# Mutating a minibinder against a leucine-rich repeat protein

A tryptophan stands out among the loops that form this site on a leucine-rich repeat domain-containing protein from Skeletonema marinoi. Facing it is a helical minibinder of 91 residues. All structures and binding outcomes here come from computation, not measurement.

Target sequence: MMAANGWYIYNGLEAVPPGVTRVRIDESLTVIPALAFEGNCNIEELECHDLVKTVERSAFYNCPSLRLVIMPGVEVVEDCAFGDCKALTVVECDKLERIGGGAFSWCKSLTSINLPSAKIVEYIAFCDCHALTNIKFGDKLESIIRGGIP

Starting binder: GETEEMVFKIMEENEELKKFLENEEAREKIKKALEEGDYDRVFDLIHEYQATIKGNSLEAKQKRADIGEAMVKILAAILFYNPELEPKYLR

Computed backbone of the complex, before any changes:
């Protein structure tokens, strides 16, 4: 569903049309479902309203054009949710508390990320983020875990 | 070595990577890369296979995502047995 200004409103009921580069999450959704945007080579920008709480497993895995993610209410980013997002440079996630294994793996353009609300972070959440020089944690960090047992 | 054994175990537990390893040439390339400690080559080979899985069906998406998860597990295994590599991969 196209909204004014060229933003597509994702509601979970239909596949994202070809050529969509800017996505907003419909107000009816509090969860971005697993695999929802997996392999989408066109999405460049994601904007979430305040009541989106969870980005499920691999929701944006391998979105090579995804550059900007605004998710102010998201509390949980599950395994590989933004894995292999090679162009990702801006992530706004002030309420993010739990970050799964590989959640930002291979995000090769990401240089910094602020995690003021982070509590539980898988140690491999940011694996192979070659440009990443600054991760800012707040005062709520409880553990960095090694939960991905071989 | 221990790294090689664990990496193959993780790959064999993934349905798609198990299929990839049924090709003897592919299996030998992975083995050689692991023996040489060229772990970037291991991930390159797996990415090449993943790229052959086309389409936007739920099945295709699941297969590609499962491979992505396996690659994270493989990296975790590599770091478990070779902790000196953490600065390279955990930056």
């Amino acid at each position: 569903m196209m909204a004014a200004n060229g933003w597509y409103i994702y509601n979970g009921l239909e596949a994202v049309p070809p050529g969509v580069t800017r996505v907003r999450i419909d107000e009816s959704l509090t969860v971005i479902p697993a695999l929802a945007f997996e392999g989408n080579c066109n999405i460049e920008e994601l904007e979430c309203h305040d009541l989106v709480k969870t980005v499920e497993r691999s929701a944006f895995y391998n979105c090579p054009s995804l550059r900007l993610v605004i998710m102010p209410g998201v509390e949980v980013v599950e395994d590989c949710a933004f894995g292999d997002c090679k162009a990702l440079t801006v992530v706004e996630c002030d309420k993010l508390e739990r970050i799964g294994g590989g959640a930002f793996s291979w995000c090769k353009s990401l240089t910094s990320i602020n995690l003021p609300s982070a509590k539980i972070v898988e140690y491999i959440a940011f694996c192979d983020c070659h440009a990443l020089t600054n991760i800012k944690f707040g005062d709520k960090l409880e553990s960095i875990i090694r939960g991905g047992i071989p | 070595g221990e790294t090689e054994e664990m990496v193959f175990k993780i790959m064999e537990e993934n349905e798609e990577l198990k299929k990839f390893l049924e090709n003897e040439e592919a299996r030998e390339k992975i083995k050689k890369a692991l023996e040489e400690g060229d772990y970037d080559r291991v991930f390159d080979l797996i990415h090449e296979y993943q790229a052959t899985i086309k389409g936007n069906s739920l099945e295709a998406k699941q297969k590609r995502a499962d491979i992505g998860e396996a690659m994270v597990k493989i990296l975790a295994a590599i770091l478990f047995y070779n902790p000196e590599l953490e600065p390279k991969y955990l930056r």

Each round mutates the current lead, meaning the best design so far. Mutated positions always belong to the binder.

## Round 1: L75M and A76E

On helix 5, L75 rests against target C127, while A76 grazes target Y123 and I124. Imagine the starting binder with only L75M and A76E changed. How would its affinity compare?

Predicted affinity is higher, and this becomes the current lead. M75 keeps target C127, and both new side chains meet target I124. The added packing may outweigh placing E76 near the like charge of target E122, though neither mutation is tested alone.

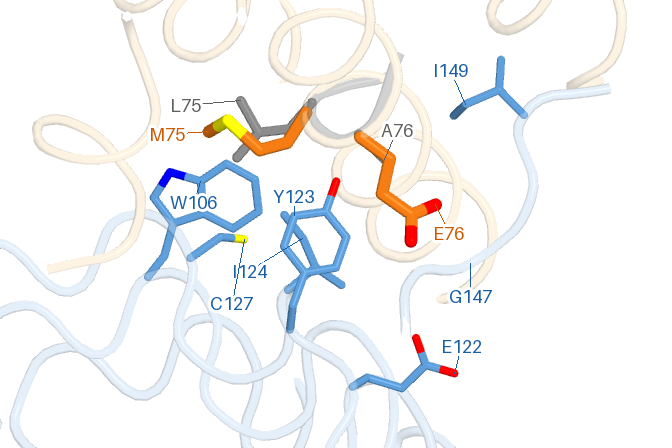
L75M and A76E near target E122, I124 and C127, with old side chains gray, new ones orange and target residues blue. Each close-up shows one of several predicted models, with close polar atoms joined by dashes; the discussion ignores those that don't recur across predictions.

## Round 2: Q62E and M75L

On helix 5, Q62 touches target L35, and M75 touches target I124 and C127. How do Q62E and M75L look for binding?

Poor; predicted binding deteriorates, so the current lead stays. E62 still meets target L35, but L75 reaches only target C127. Either leucine's shorter reach or the new negative charge could be responsible.

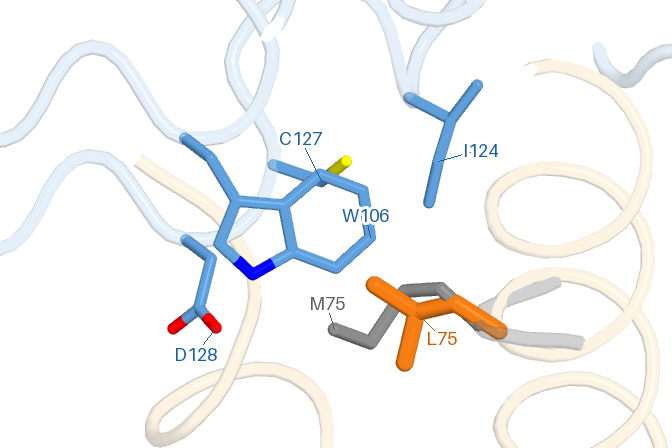
M75L near target W106, I124 and C127.

## Round 3: V72I and E76R

V72, on helix 5, sits against target G102 and I124, and E76 also touches that isoleucine. Is binding lower or higher after V72I and E76R?

Neither; the prediction is essentially the same, and the pair is dropped. I72 adds target W106, while R76 gains target Y123 and a salt bridge to target E122. Binder M75 loses target I124, which may offset these gains.

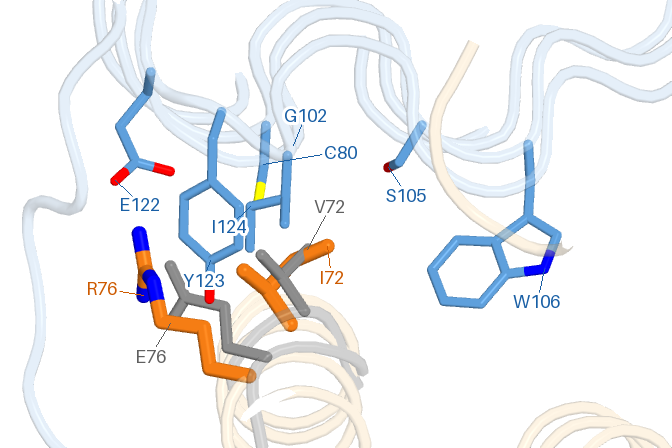
V72I and E76R near target G102, W106, E122 and I124.

## Round 4: V72N and Y89N

V72 covers target G102 and I124. On helix 6, Y89 lies against target D128, their backbones hydrogen bonded. How would affinity compare in a version with V72N and Y89N?

It is predicted to be far lower, and both are discarded. N72 keeps target I124 and hydrogen bonds to the backbone of target G101, but N89 loses target D128. Binder L90 leaves target Y123 and I124, and binder Q62 leaves target L35. Small polar side chains probably support this packing poorly.

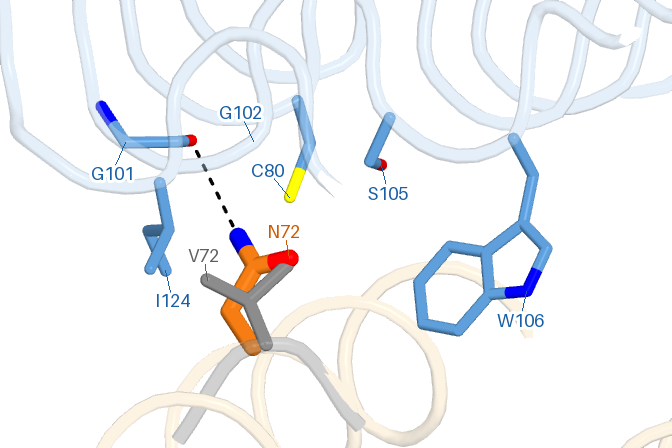
V72N near target G101, G102 and I124.

## Round 5: E86Y and Y89S

On helix 6, E86 forms a salt bridge with target R146, and Y89 holds target D128. How do E86Y and Y89S look for binding?

Unfavorable; modelled binding weakens, and the current lead stands. Y86 contacts target Y123 and bonds to its backbone, but S89 only brushes target L132 and T133. Binder L90 loses target Y123, I124 and C127, suggesting that the binder's tail has shifted.

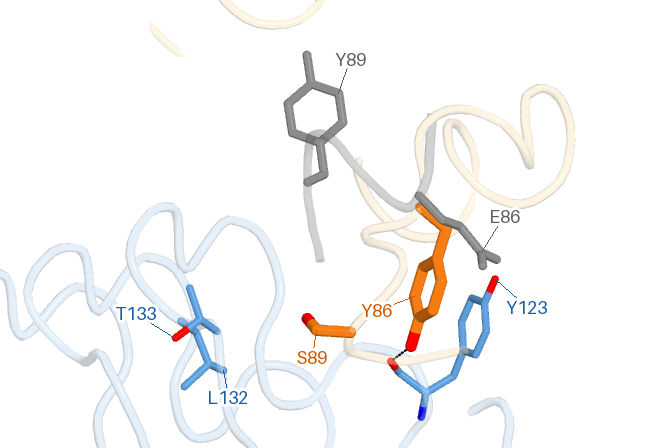
E86Y and Y89S near target Y123, L132 and T133, with the old binder laid onto the new pose.

## Round 6: F43Y and Y89I

F43, on helix 4, leans on target W106, and Y89 on target D128. Is binding lower or higher after F43Y and Y89I?

Lower, by prediction, so neither is kept. Y43 retains the tryptophan, while I89 moves to target residues L132 through I135 and binder L90 loses target I124 and C127. Each replacement of Y89 so far accompanies lost L90 contacts, so the tyrosine may position its neighbor.

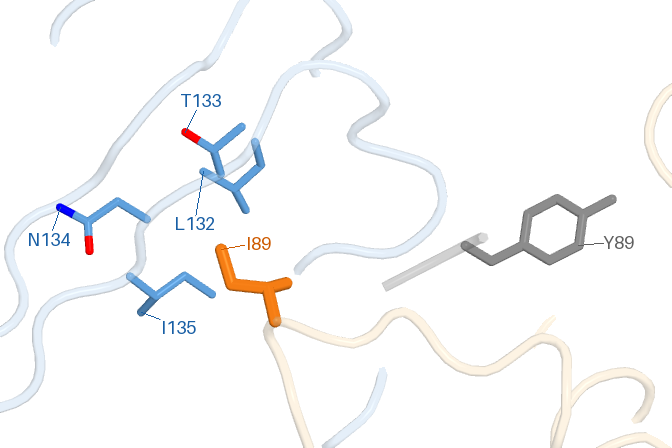
Y89I near target L132 through I135, with the old binder superimposed on the new pose.

## Round 7: M75L and L90M

M75 touches target I124 and C127. L90, in the terminal loop, touches both as well as target Y123. Imagine changing only these, to M75L and L90M. How would affinity compare?

Computed affinity falls below that of the current lead, which stays. M90 keeps the same partners, L75 trades target I124 for W106, and binder E86 gains a hydrogen bond to target Y123. These contacts do not clearly explain the decline, although a second setback involving M75L hints that methionine fits better.

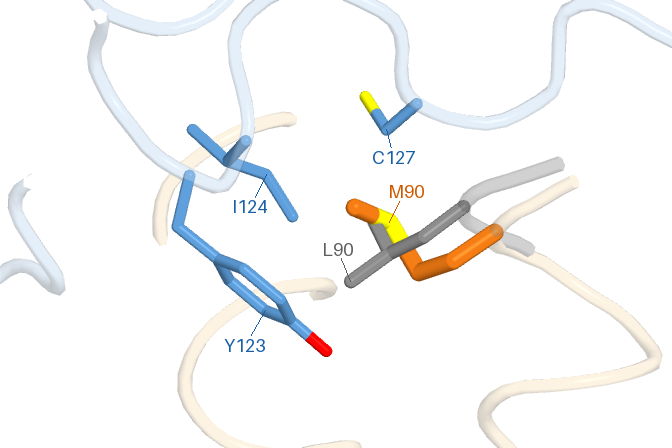
L90M near target Y123, I124 and C127.

## Round 8: Q50Y and E69D

Q50, on helix 4, hydrogen bonds to target Y61. E69, on helix 5, lies against target R57 and C80, forming a salt bridge with the arginine. How do Q50Y and E69D look for binding?

Poor; binding is expected to weaken, and the pair is dropped. Y50 still touches target Y61 but bonds instead to target E38 and N62. D69 keeps the salt bridge without the packing, plausibly because aspartate is one carbon shorter. Either change could carry the cost.

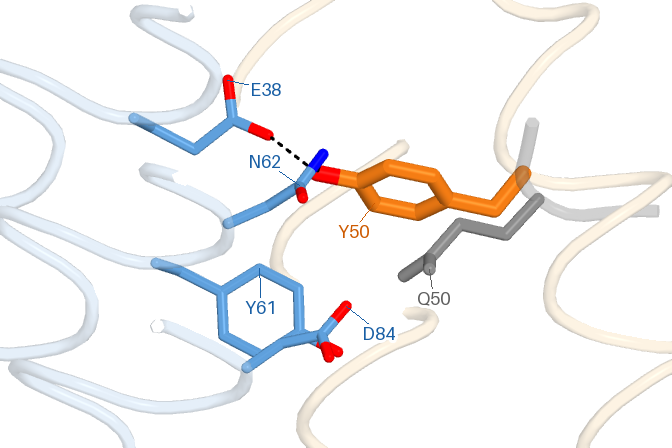
Q50Y near target E38, Y61 and N62.

## Round 9: E76Y and R91E

E76 rests on target I124, while the terminal R91 grazes target C129 and L132. Is binding lower or higher after E76Y and R91E?

Lower in the model, so the current lead holds. Y76 hydrogen bonds to target E122 and spreads over target Y123, I124, R146 and G148, while E91 has no stable partner. Binder Y89 loses its backbone bond, and binder L90 loses target I124 and C127. The bulky ring or the reversed charge may displace the tail.

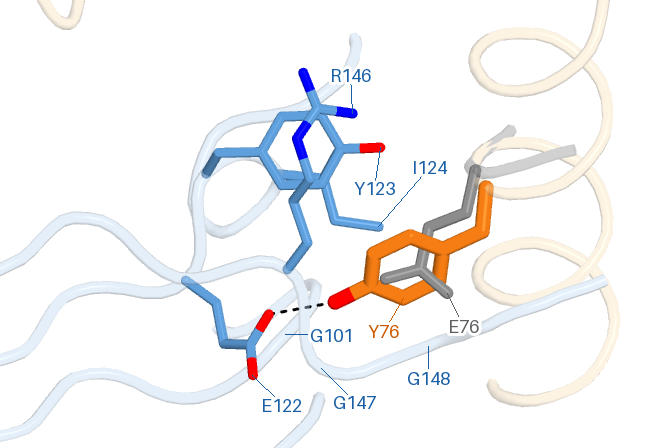
E76Y near target E122, Y123, I124 and R146.

## Round 10: E76I and R91I

Again E76 meets target I124, and R91 skims target C129 and L132. How would affinity compare in a version with E76I and R91I?

Predicted affinity is comparable, and neither is adopted. I76 touches target I124 and G148, and I91 settles against target F126, L132 and I135. The contacts leave unexplained why this extra hydrophobic packing brings no gain.

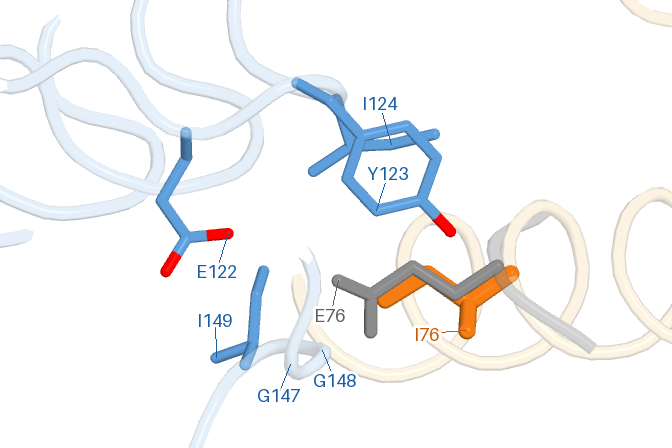
E76I near target E122, I124 and G148.

## Round 11: K61N and R64Y

On helix 5, K61 and R64 both contact target E38, with R64 forming a salt bridge. How do K61N and R64Y look for binding?

Very poor; predicted binding deteriorates sharply, and both are discarded. The binder can no longer be placed reliably, so its new contacts are unknown. Removing two positive charges beside an acidic target residue is a plausible cause.

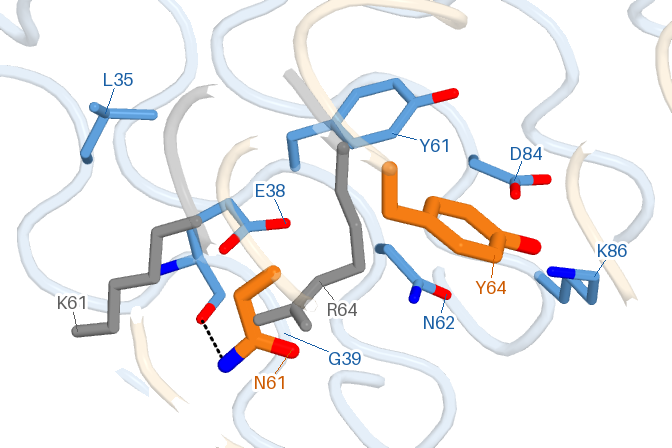
K61N and R64Y with target L35, E38 and Y61.

## Round 12: E76K and F80L

E76 sits on target I124 near target E122, and F80, also on helix 5, meets target I149. Is binding lower or higher after E76K and F80L?

Neither; computed binding is about the same, and the current lead remains. K76 adds target Y123 and a salt bridge to target E122, while L80 hardly reaches target I149. The effects may cancel, or both may be small.

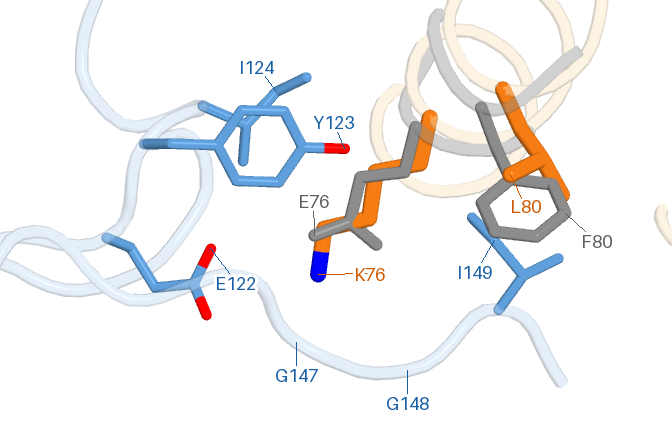
E76K and F80L near target E122, Y123 and I149.

## Round 13: F43W and A65I

F43 contacts target W106, while A65, on helix 5, lightly touches target L35, E38, S58 and Y61. Imagine a version with F43W and A65I. How would its affinity compare?

Far lower, by prediction, and it is set aside. W43 keeps target W106, and I65 presses against all four of alanine's neighbors. However, binder Q62 and R64 lose their packing against target L35 and E38, respectively. Isoleucine may crowd this patch, though the larger W43 could contribute.

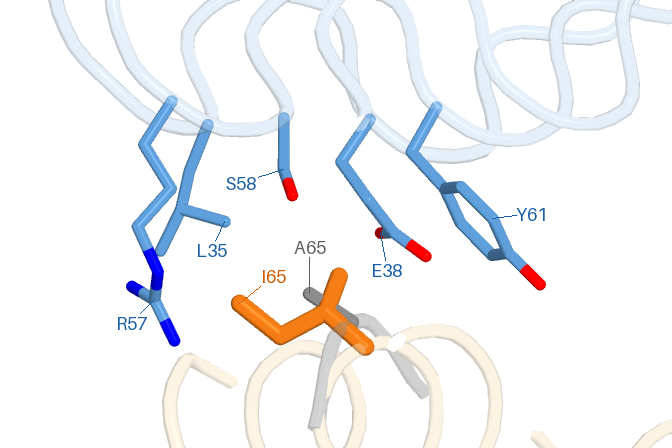
A65I near target L35, E38, S58 and Y61.

## Round 14: M71I and K73M

On helix 5, M71 lies against target W106, and K73 just reaches target I149. How do M71I and K73M look for binding?

Unremarkable, with predicted binding about unchanged, so neither is kept. I71 maintains the tryptophan contact, binder M75 joins it, and M73 has no lasting partner. Either hydrophobic side chain seems adequate at 71.

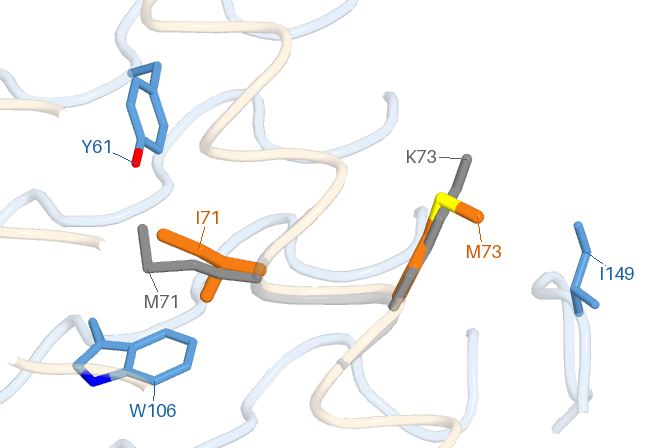
M71I and K73M with target Y61, W106 and I149.

## Round 15: H47R and F80Y

H47, on helix 4, grazes target D84 and W106, and F80 rests on target I149. Is binding lower or higher after H47R and F80Y?

Higher in the prediction, and both are carried forward. R47 forms a salt bridge with target D84 and lies against target W106. Y80 keeps target I149, while binder E86 loses its bridge to target R146. Arginine's length and charge likely suit an acid beside an aromatic ring, but its contribution cannot be separated from that of F80Y.

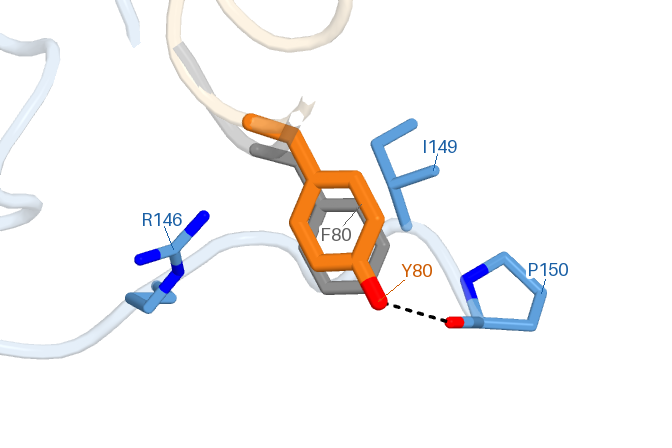
F80Y near target R146, I149 and P150.

## The final design

The best design overall comes from round 15. It carries H47R, L75M, A76E and F80Y, has a confidently modelled interface, and is predicted to bind far better than the start.

Final binder: GETEEMVFKIMEENEELKKFLENEEAREKIKKALEEGDYDRVFDLIREYQATIKGNSLEAKQKRADIGEAMVKIMEAILYYNPELEPKYLR

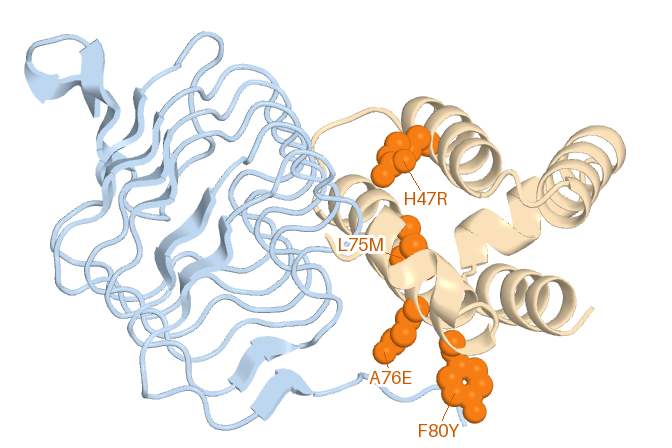
The final complex, with the target pale blue, the binder pale orange and side chains that differ from the start as orange spheres.

## What this target wants

Because the mutations come in pairs, preferences at single positions are inferences. Around target W106, the predictions favor hydrophobic binder residues: F43, methionine or isoleucine at 71, and M75. They also favor R47 reaching target D84, and valine or isoleucine at 72 against target G102 and I124.

On the polar side, they favor positive binder residues at 61 and 64 beside target E38, Q50 at target Y61, and E69 at target R57. Toward the binder's end, they favor an aromatic ring at 80 on target I149, Y89 at target D128, and L90 across target Y123, I124 and C127. Binder position 76 tolerates either charge or isoleucine.

The predictions argue against removing the positive pair, adding bulk at 65, putting asparagine at 72, or replacing Y89. New contacts tend not to pay when they dislodge existing ones, especially those of binder L90.